Student: The target is an ancillary SecYEG translocon subunit/cell division coordinator CpoB TPR domain-containing protein from Rhodospirillales, possibly just one domain of it: MDVADEQDLLFREIDEDLKQERLVRLWTSYGKYLIAGALAIVIGVAGTMGWQKYDLGQRQAQGDQFADAIKLIDEDKQNDAINALKSLASRGDIGFGMLARFRAAALNVENNNSDAAIKIYTELSTDTALEKIYRELAIVLGALLEIDAQKSKTKLIERANELAQSFGPWRHNAQEVQALVALRSNKIKTAISIFKDLAKASNAPPGVKARANEMLIITENN

The starting binder is a nanobody: QVQLVESGGGLVQAGGSLRLSCAASGRTFSIKGMGWFRQAPGKEREFVAAINLSSGSTYYADSVKGRFTISRDNAKNTVYLQMNSLKPEDTAVYYCAALDIYLNYFTEEDFDYWGQGTQVTVSS

In silico complex, binder last:
């Protein structure tokens, strides 16, 4: 659903900076605009430096194996990619193993194998070798699948409800899960209330706020 | 499917106490929370208290905080509302309610099952 959108936004910002066609404007607009841009980049880099806890430089072979699996996805060989990621997950270090497991879950979603993806997210959510932020991400991603699967599965949804009450980094994403569960259960007033709170939350991720505003337009026109 | 039966209502003097009970029967494995609403004459039904049957977490309306306590039995089929320091404005029909998905939101639509209610009258 939407964690991949946040990562895509970071990569798009980097890619657009590489288009480098504005040299002439640098020395005519010198000052405040460059400082604002630099602050935005520093904030983005600080977020990516939180990922620096992975010691990826030691595992060049595992990096090559992960890149090969991604290439298989680009070639539309998804079953081969899933198998390559499962092999890396079983033999890789904690960092590459985690990345491979998250990617394998996403591929299972793309292949309409929701049960397999939910199983992977459930296992990630309880793996104490992983940092808490990644276990909680797995809860949110898995809960979204439980909503889409139209089944009585509620384990990850119930755990997301706990995150929604917390002060952790995924609390707003978990609140979005709550709003979607409310819609699913025909609890329309509750869903609207949650989306209104999300749209107004100053520290909520931009993607969460944007989707909340879109859902308010849809639900309030009824 | 799920039936809720309230008990424990009655007449009490202001400052007194009452304990309400709500027993759930039927497909009780499906319920994740229980709570209480009340309706005074001529007023809309209002939320009083709720308990999450999995975690035990409780929530209270501001008008009853510090005076009312919601709790549950070990089997999680019965919840209690201990009402202390009762005031005449607490006079109402008290309804037990239960829900299938606990979202920490407590409007009437959030509750899926309802009891018939029990009268609580607080005399001055």
């Amino acid at each position: 659903m939407d964690v991949a959108d946040e990562q895509d936004l970071l990569f798009r910002e980097i890619d657009e900076d590489l288009k480098q066609e504005r040299l002439v404007r640098l020395w005519t607009s010198y000052g405040k605009y460059l400082i604002a841009g630099a602050l935005a980049i520093v904030i983005g880099v600080a977020g990516t430096m939180g990922w620096q806890k992975y010691d990826l430089g030691q595992r060049q072979a595992q990096g090559d194996q992960f890149a090969d699996a991604i290439k298989l996805i680009d070639e539309d060989k998804q079953n081969d990619a899933i198998n390559a990621l499962k092999s890396l997950a079983s033999r890789g270090d904690i960092g590459f193993g985690m990345l491979a497991r998250f990617r394998a879950a996403a591929l299972n979603v793309e292949n309409n194998n929701s049960d397999a993806a939910i199983k992977i997210y459930t296992e990630l959510s309880t793996d104490t070798a992983l940092e808490k932020i990644y276990r909680e991400l797995a809860i949110v991603l898995g809960a979204l699948l439980e909503i889409d699967a139209q089944k009585s599965k509620t384990k990850l949804i119930e755990r997301a409800n706990e995150l929604a009450q917390s002060f952790g980094p995924w609390r707003h994403n978990a609140q979005e899960v709550q709003a979607l569960v409310a819609l699913r259960s025909n609890k329309i007033k509750t869903a609207i209330s949650i989306f209104k709170d999300l749209a107004k939350a100053s520290n909520a991720p931009p993607g969460v706020k944007a989707r909340a505003n879109e859902m308010l337009i849809i639900t309030e026109n009824n | 499917q799920v039936q809720l039966v309230e008990s424990g209502g009655g007449l009490v003097q202001a400052g007194g106490s009452l304990r309400l009970s709500c027993a759930a029967s039927g497909r009780t494995f499906s319920i994740k929370g229980m709570g209480w609403f009340r309706q005074a004459p001529g007023k809309e039904r209002e939320f009083v208290a709720a308990i999450n049957l999995s975690s035990g977490s409780t929530y209270y309306a501001d008008s009853v905080k510090g005076r009312f306590t919601i709790s549950r039995d070990n089997a999680k089929n019965t919840v209690y509302l201990q009402m202390n320091s009762l005031k005449p404005e607490d006079t109402a029909v008290y309804y037990c309610a239960a829900l299938d998905i606990y979202l920490n939101y407590f409007t009437e639509e959030d509750f899926d099952y309802w009891g018939q209610g029990t009268q609580v009258t607080v005399s001055s």

Where do they meet?

Tutor: All structures and binding outcomes here come from computation rather than measurement. Numbering runs sequentially along each chain, not by an antibody scheme, and every residue numbered above 150 is the target's.

The site is mostly helical, with a loop around K187. In the binder's CDR3, I101 and L103 lie against V181, Y105 rests on T190 and I194, E109 hydrogen-bonds to the backbone from I188 to T190, and D112 forms a salt bridge with K187. From CDR1, K32 pairs with E158.

Student: What does the first step, N52Y/D110S, do?

Tutor: It is predicted to boost binding greatly and becomes the template, the best design so far, on which further substitutions are made. In CDR2, N52 has no steady contact, whereas the longer tyrosine hydrogen-bonds to N161. In CDR3, D110 bonds to T190 and, through its backbone, K187; serine only grazes them. I101 also gains contact with S185 and K187. Neither substitution can be credited alone.

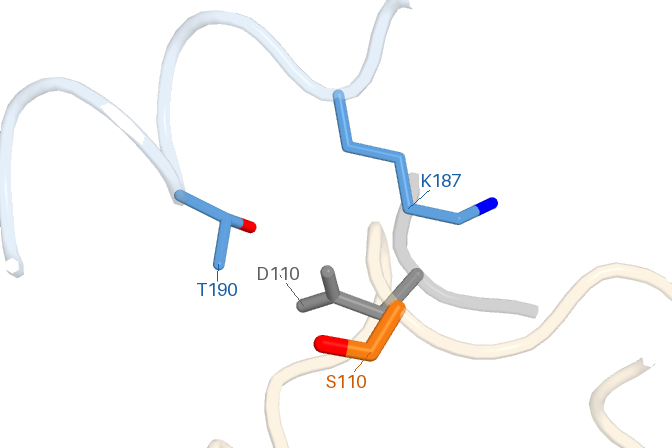
D110S beside target K187 and T190, with the old side chain gray, the new one orange and target residues blue. In every panel, a dashed line is a polar contact in that particular model; a bond that most other predictions lack is treated as absent in the text.

Student: And I101D/D112N?

Tutor: Computed binding goes down, so the template stays. D101 gains a salt bridge to R184 and a hydrogen bond to S185 but loses isoleucine's contact with K187, while N112 reduces the K187 salt bridge to a hydrogen bond. Either the lost nonpolar surface or the lost charge pair could be responsible.

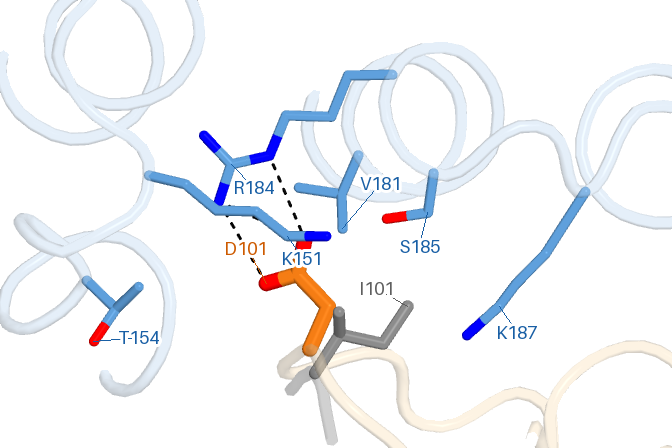
I101D near target V181, R184, S185 and K187.

Student: What about L99Q?

Tutor: It is predicted to stabilize the complex and is carried forward. Neither residue at this CDR3 position touches the target steadily. Elsewhere, hydrogen bonds form from S54 to E158, N104 to Q178 and the Y102 backbone to N161, while Y52 and N104 each lose one to N161. The benefit is presumably indirect, perhaps through how the loop settles.

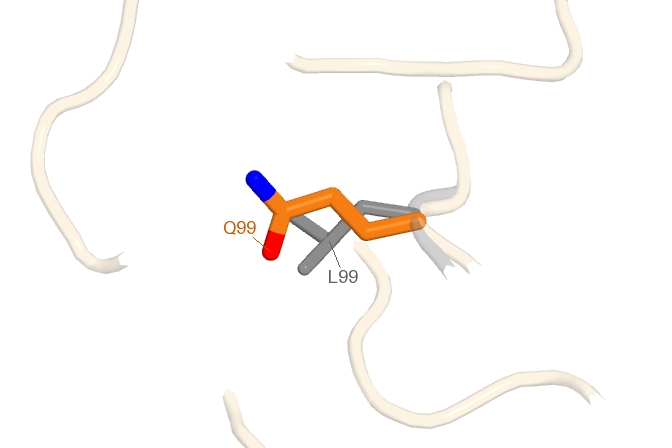
L99Q, with no target residue close enough to be drawn.

Student: How does Y52A fare?

Tutor: Computed binding is about the same, and the template keeps tyrosine. By now Y52 only brushes N161, and alanine makes no lasting contact, so the ring seems to contribute little in this template.

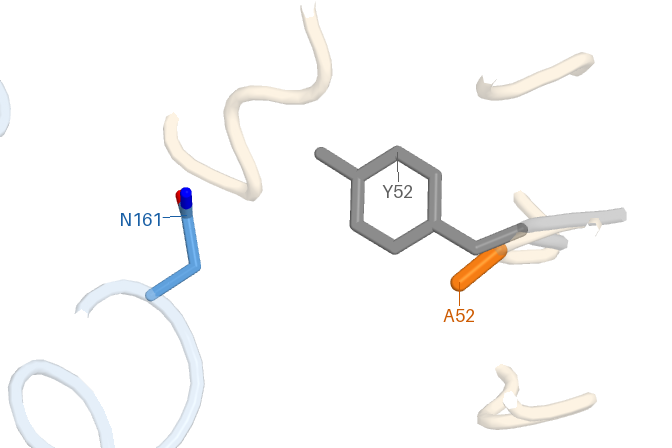
Y52A beside target N161.

Student: What happens with S110R?

Tutor: It is predicted to diminish binding severely. Serine sits lightly against K187 and T190, but the arginine variant cannot be placed reliably on the target, so its contacts are unknown. A long, positive side chain beside K187 plausibly brings crowding and repulsion.

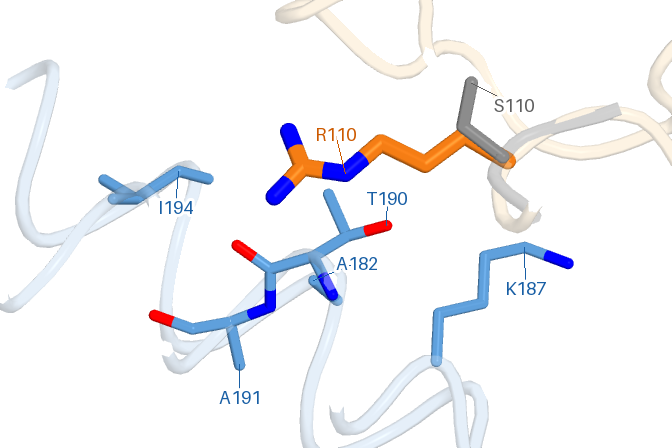
S110R laid onto the earlier design's pose, near target K187, T190 and I194.

Student: And Y102R/S110D?

Tutor: Computed binding goes down sharply. Y102, in CDR3, lies against T154 and E158 and hydrogen-bonds to E158; arginine keeps only the backbone bond to N161. D110 recovers its original bonds to K187 and T190, yet the pair is not kept. Losing tyrosine is a likely cause, though this step does not separate the two.

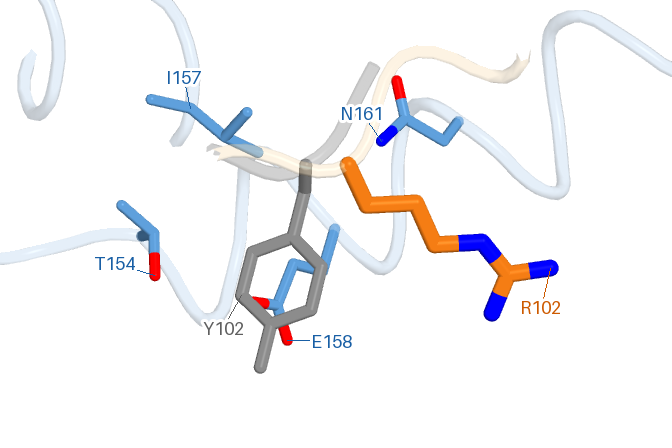
Y102R among target T154, I157, E158 and N161.

Student: What does Y102L do?

Tutor: It is predicted to destabilize the complex greatly. Leucine still touches E158 and keeps the backbone bond to N161, but loses T154 and has no hydroxyl to offer E158. The S54 bond to E158 and N104's backbone bonds to N161 and Q165 also go. Nonpolar bulk alone appears insufficient.

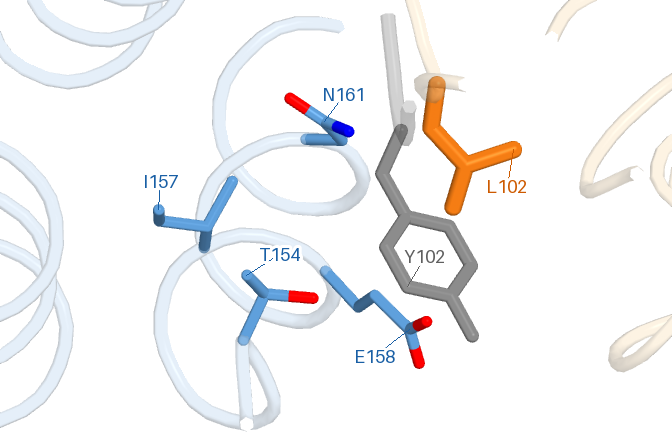
Y102L with target T154, I157, E158 and N161.

Student: And Y102D?

Tutor: Computed binding goes down. The backbone bond to N161 survives, but the ring's contacts vanish, and a negative charge now sits near the negative E158, which probably repels it. The contacts do not explain why this costs less than leucine.

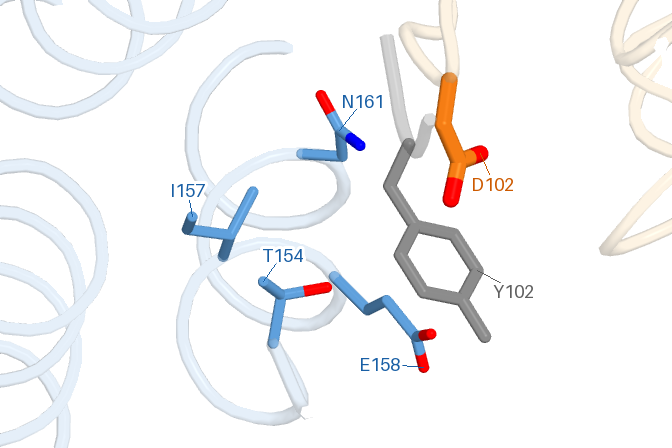
Y102D near target T154, I157, E158 and N161.

Student: What comes of S54L?

Tutor: It is predicted to diminish binding, so serine stays. This CDR2 serine hydrogen-bonds to E158, whereas leucine finds no steady partner, and the bond from Y102 to E158 disappears too. A small hydroxyl side chain seems better suited to that carboxylate.

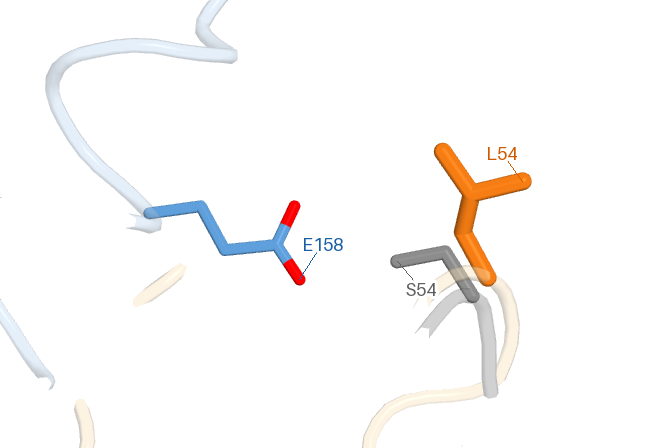
S54L beside target E158.

Student: How about Y102F?

Tutor: Computed binding goes down steeply. Phenylalanine lacks only tyrosine's hydroxyl, yet it loses the packing against T154 and E158 as well as the side-chain hydrogen bond, leaving just the backbone bond to N161. S54 also lets go of E158. The hydroxyl may help seat the ring.

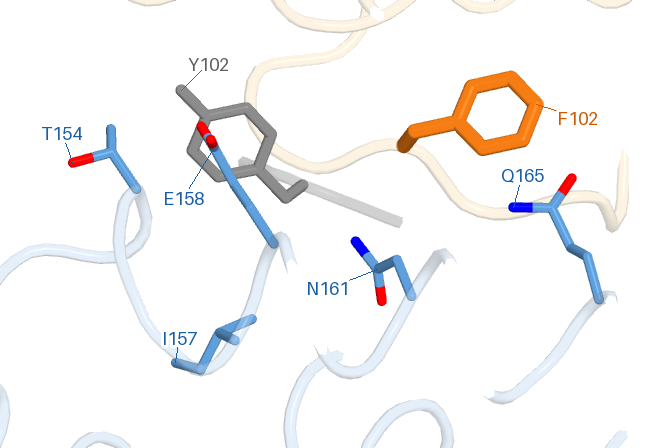
Y102F among target T154, E158, N161 and Q165.

Student: What does Y52F/Y105Q give?

Tutor: Predicted binding is essentially unchanged, and the template stays. F52 settles against E158 and N161, where tyrosine only skims N161. Q105 keeps contact with I194 and bonds to Q178, but gives up T190, S193 and the hydrogen bond to D197. Gains and losses may cancel, so neither substitution is shown to be neutral alone.

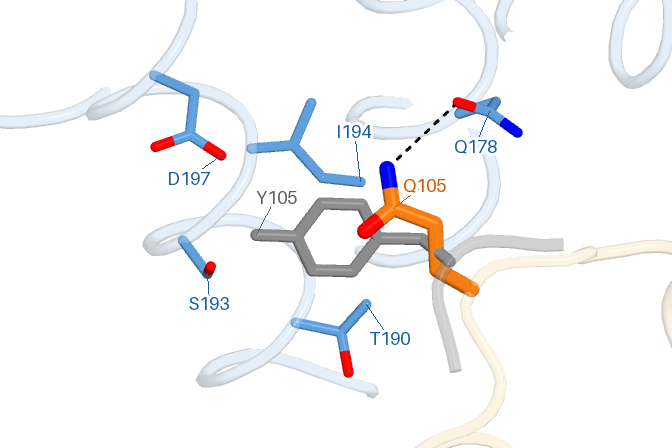
Y105Q near target Q178, T190, S193, I194 and D197.

Student: And Y102N?

Tutor: It is predicted to destabilize the complex greatly. Asparagine hydrogen-bonds to E158 and N161 and still lies against E158, but the T154 contact goes, and N104 loses bonds to N161 and Q165. Hydrogen bonding without the ring apparently cannot replace tyrosine.

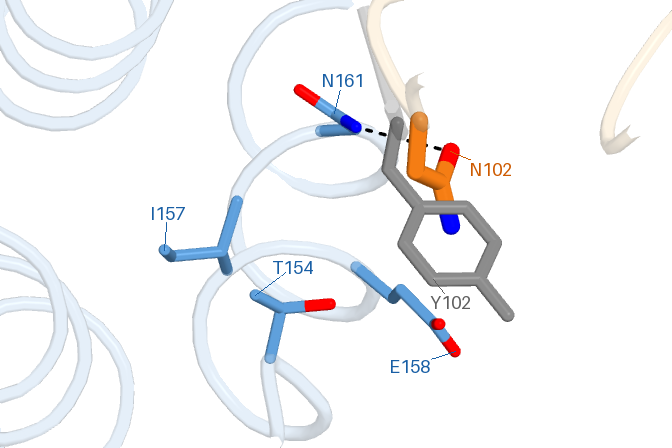
Y102N beside target T154, I157, E158 and N161.

Student: What about D100W/I101G?

Tutor: This step is predicted to diminish binding drastically. In the template, D100 has no steady contact and I101 leans on S185 and K187; the variant yields no trustworthy arrangement with the target. Glycine may remove that support and loosen CDR3, or the bulky tryptophan may not fit.

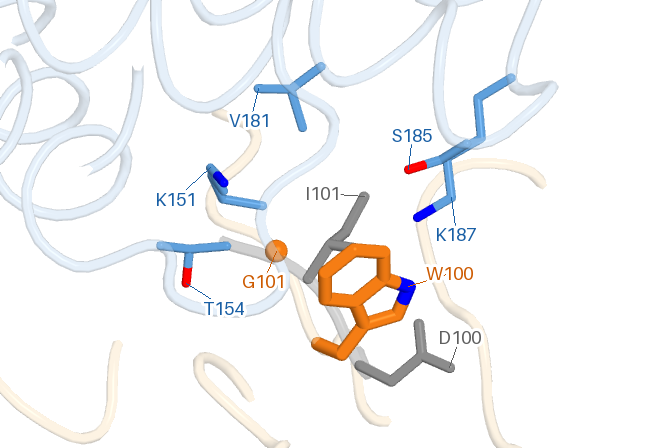
D100W/I101G near target T154, V181, S185 and K187.

Student: How does L103Y do?

Tutor: Computed binding goes down by a large margin. Leucine, in CDR3, nestles against Q178 and A182, while tyrosine touches A182 and T190. The binder shifts, and S54 and Y102 lose their bonds to E158. The space beside A182 is probably too tight for the larger ring.

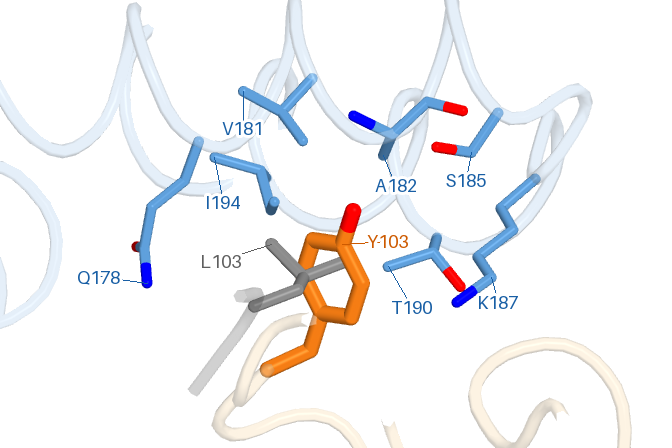
L103Y among target Q178, V181, A182 and T190.

Student: And S55F?

Tutor: It is predicted to boost binding and joins the template. This CDR2 serine hardly reaches E158 and E162, whereas phenylalanine lies across E158, R159 and E162, probably using the nonpolar stems of those charged side chains. K32 regains its salt bridge to E158, Y59 hydrogen-bonds to E162, and Y102 now bonds to E162 rather than E158.

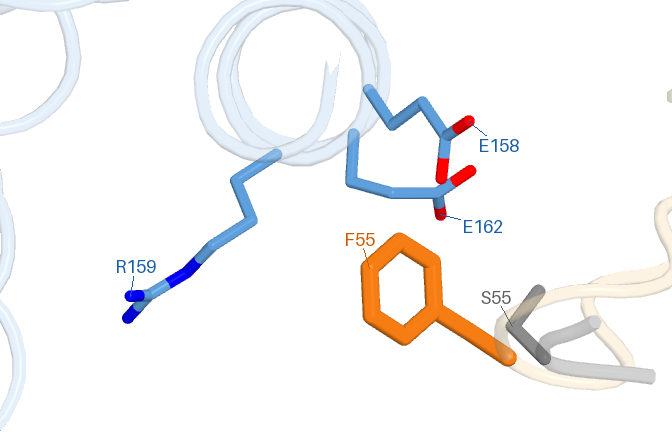
S55F beside target E158, R159 and E162.

Student: What does S57R/Y102W do?

Tutor: It is predicted to destabilize the complex severely and is not kept. In CDR2, S57 hydrogen-bonds to E162, but arginine, despite its complementary charge, merely grazes Q165. W102 keeps the backbone bond to N161 and loses tyrosine's side-chain contacts with E158, N161 and E162. F55 also comes away from E158 and R159. Either larger residue could be the cause.

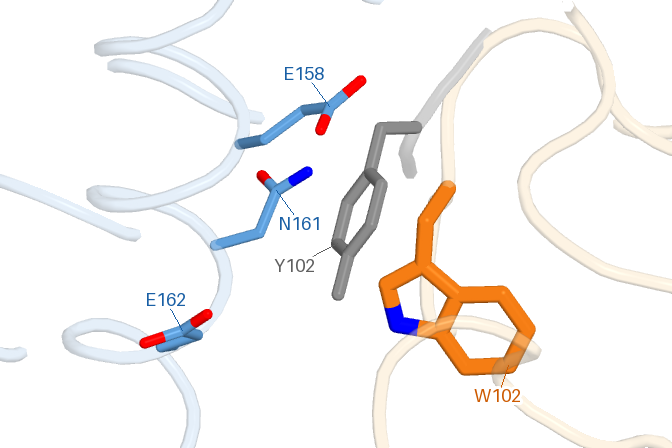
Y102W with target E158, N161 and E162.

Student: Which design comes out best overall?

Tutor: The one carrying N52Y/S55F/L99Q/D110S, which has a confidently modelled interface and is predicted to bind far better than the start: QVQLVESGGGLVQAGGSLRLSCAASGRTFSIKGMGWFRQAPGKEREFVAAIYLSFGSTYYADSVKGRFTISRDNAKNTVYLQMNSLKPEDTAVYYCAAQDIYLNYFTEESFDYWGQGTQVTVSS

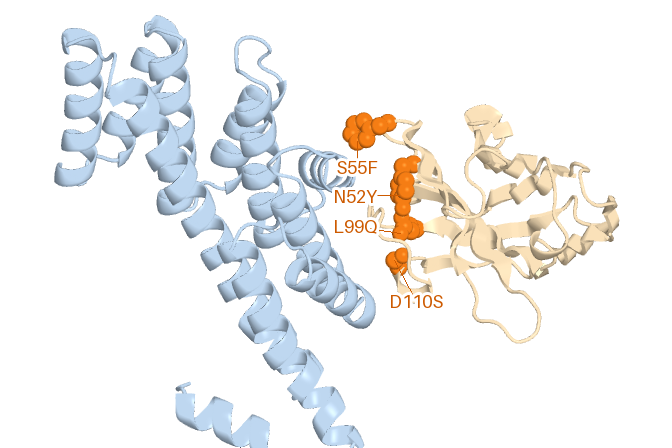
The whole final complex, with the target pale blue, the binder pale orange and side chains that differ from the start as orange spheres.

Student: So what does this target want from a binder?

Tutor: Along the helix bearing E158, N161 and E162, the predictions favor aromatic rings and hydroxyls: phenylalanine at 55, serine at 54 and especially tyrosine at 102, supported by K32, S57 and Y59. Every variant replacing Y102 fares worse, suggesting that both ring and hydroxyl matter.

In the middle of the site they favor leucine at 103 against Q178 and A182, with N104 supplying hydrogen bonds. Around K187, the favored design keeps nonpolar I101, acidic E109 and D112, and a small residue at 110, while Y105 spans T190 to D197. Glutamine is preferred to leucine at 99 despite making no steady contact, and position 52 appears tolerant.

The predictions argue against arginine at 110, tyrosine at 103 and leucine at 54. They also disfavor replacing I101, D112 or S57, although that evidence comes only from paired substitutions.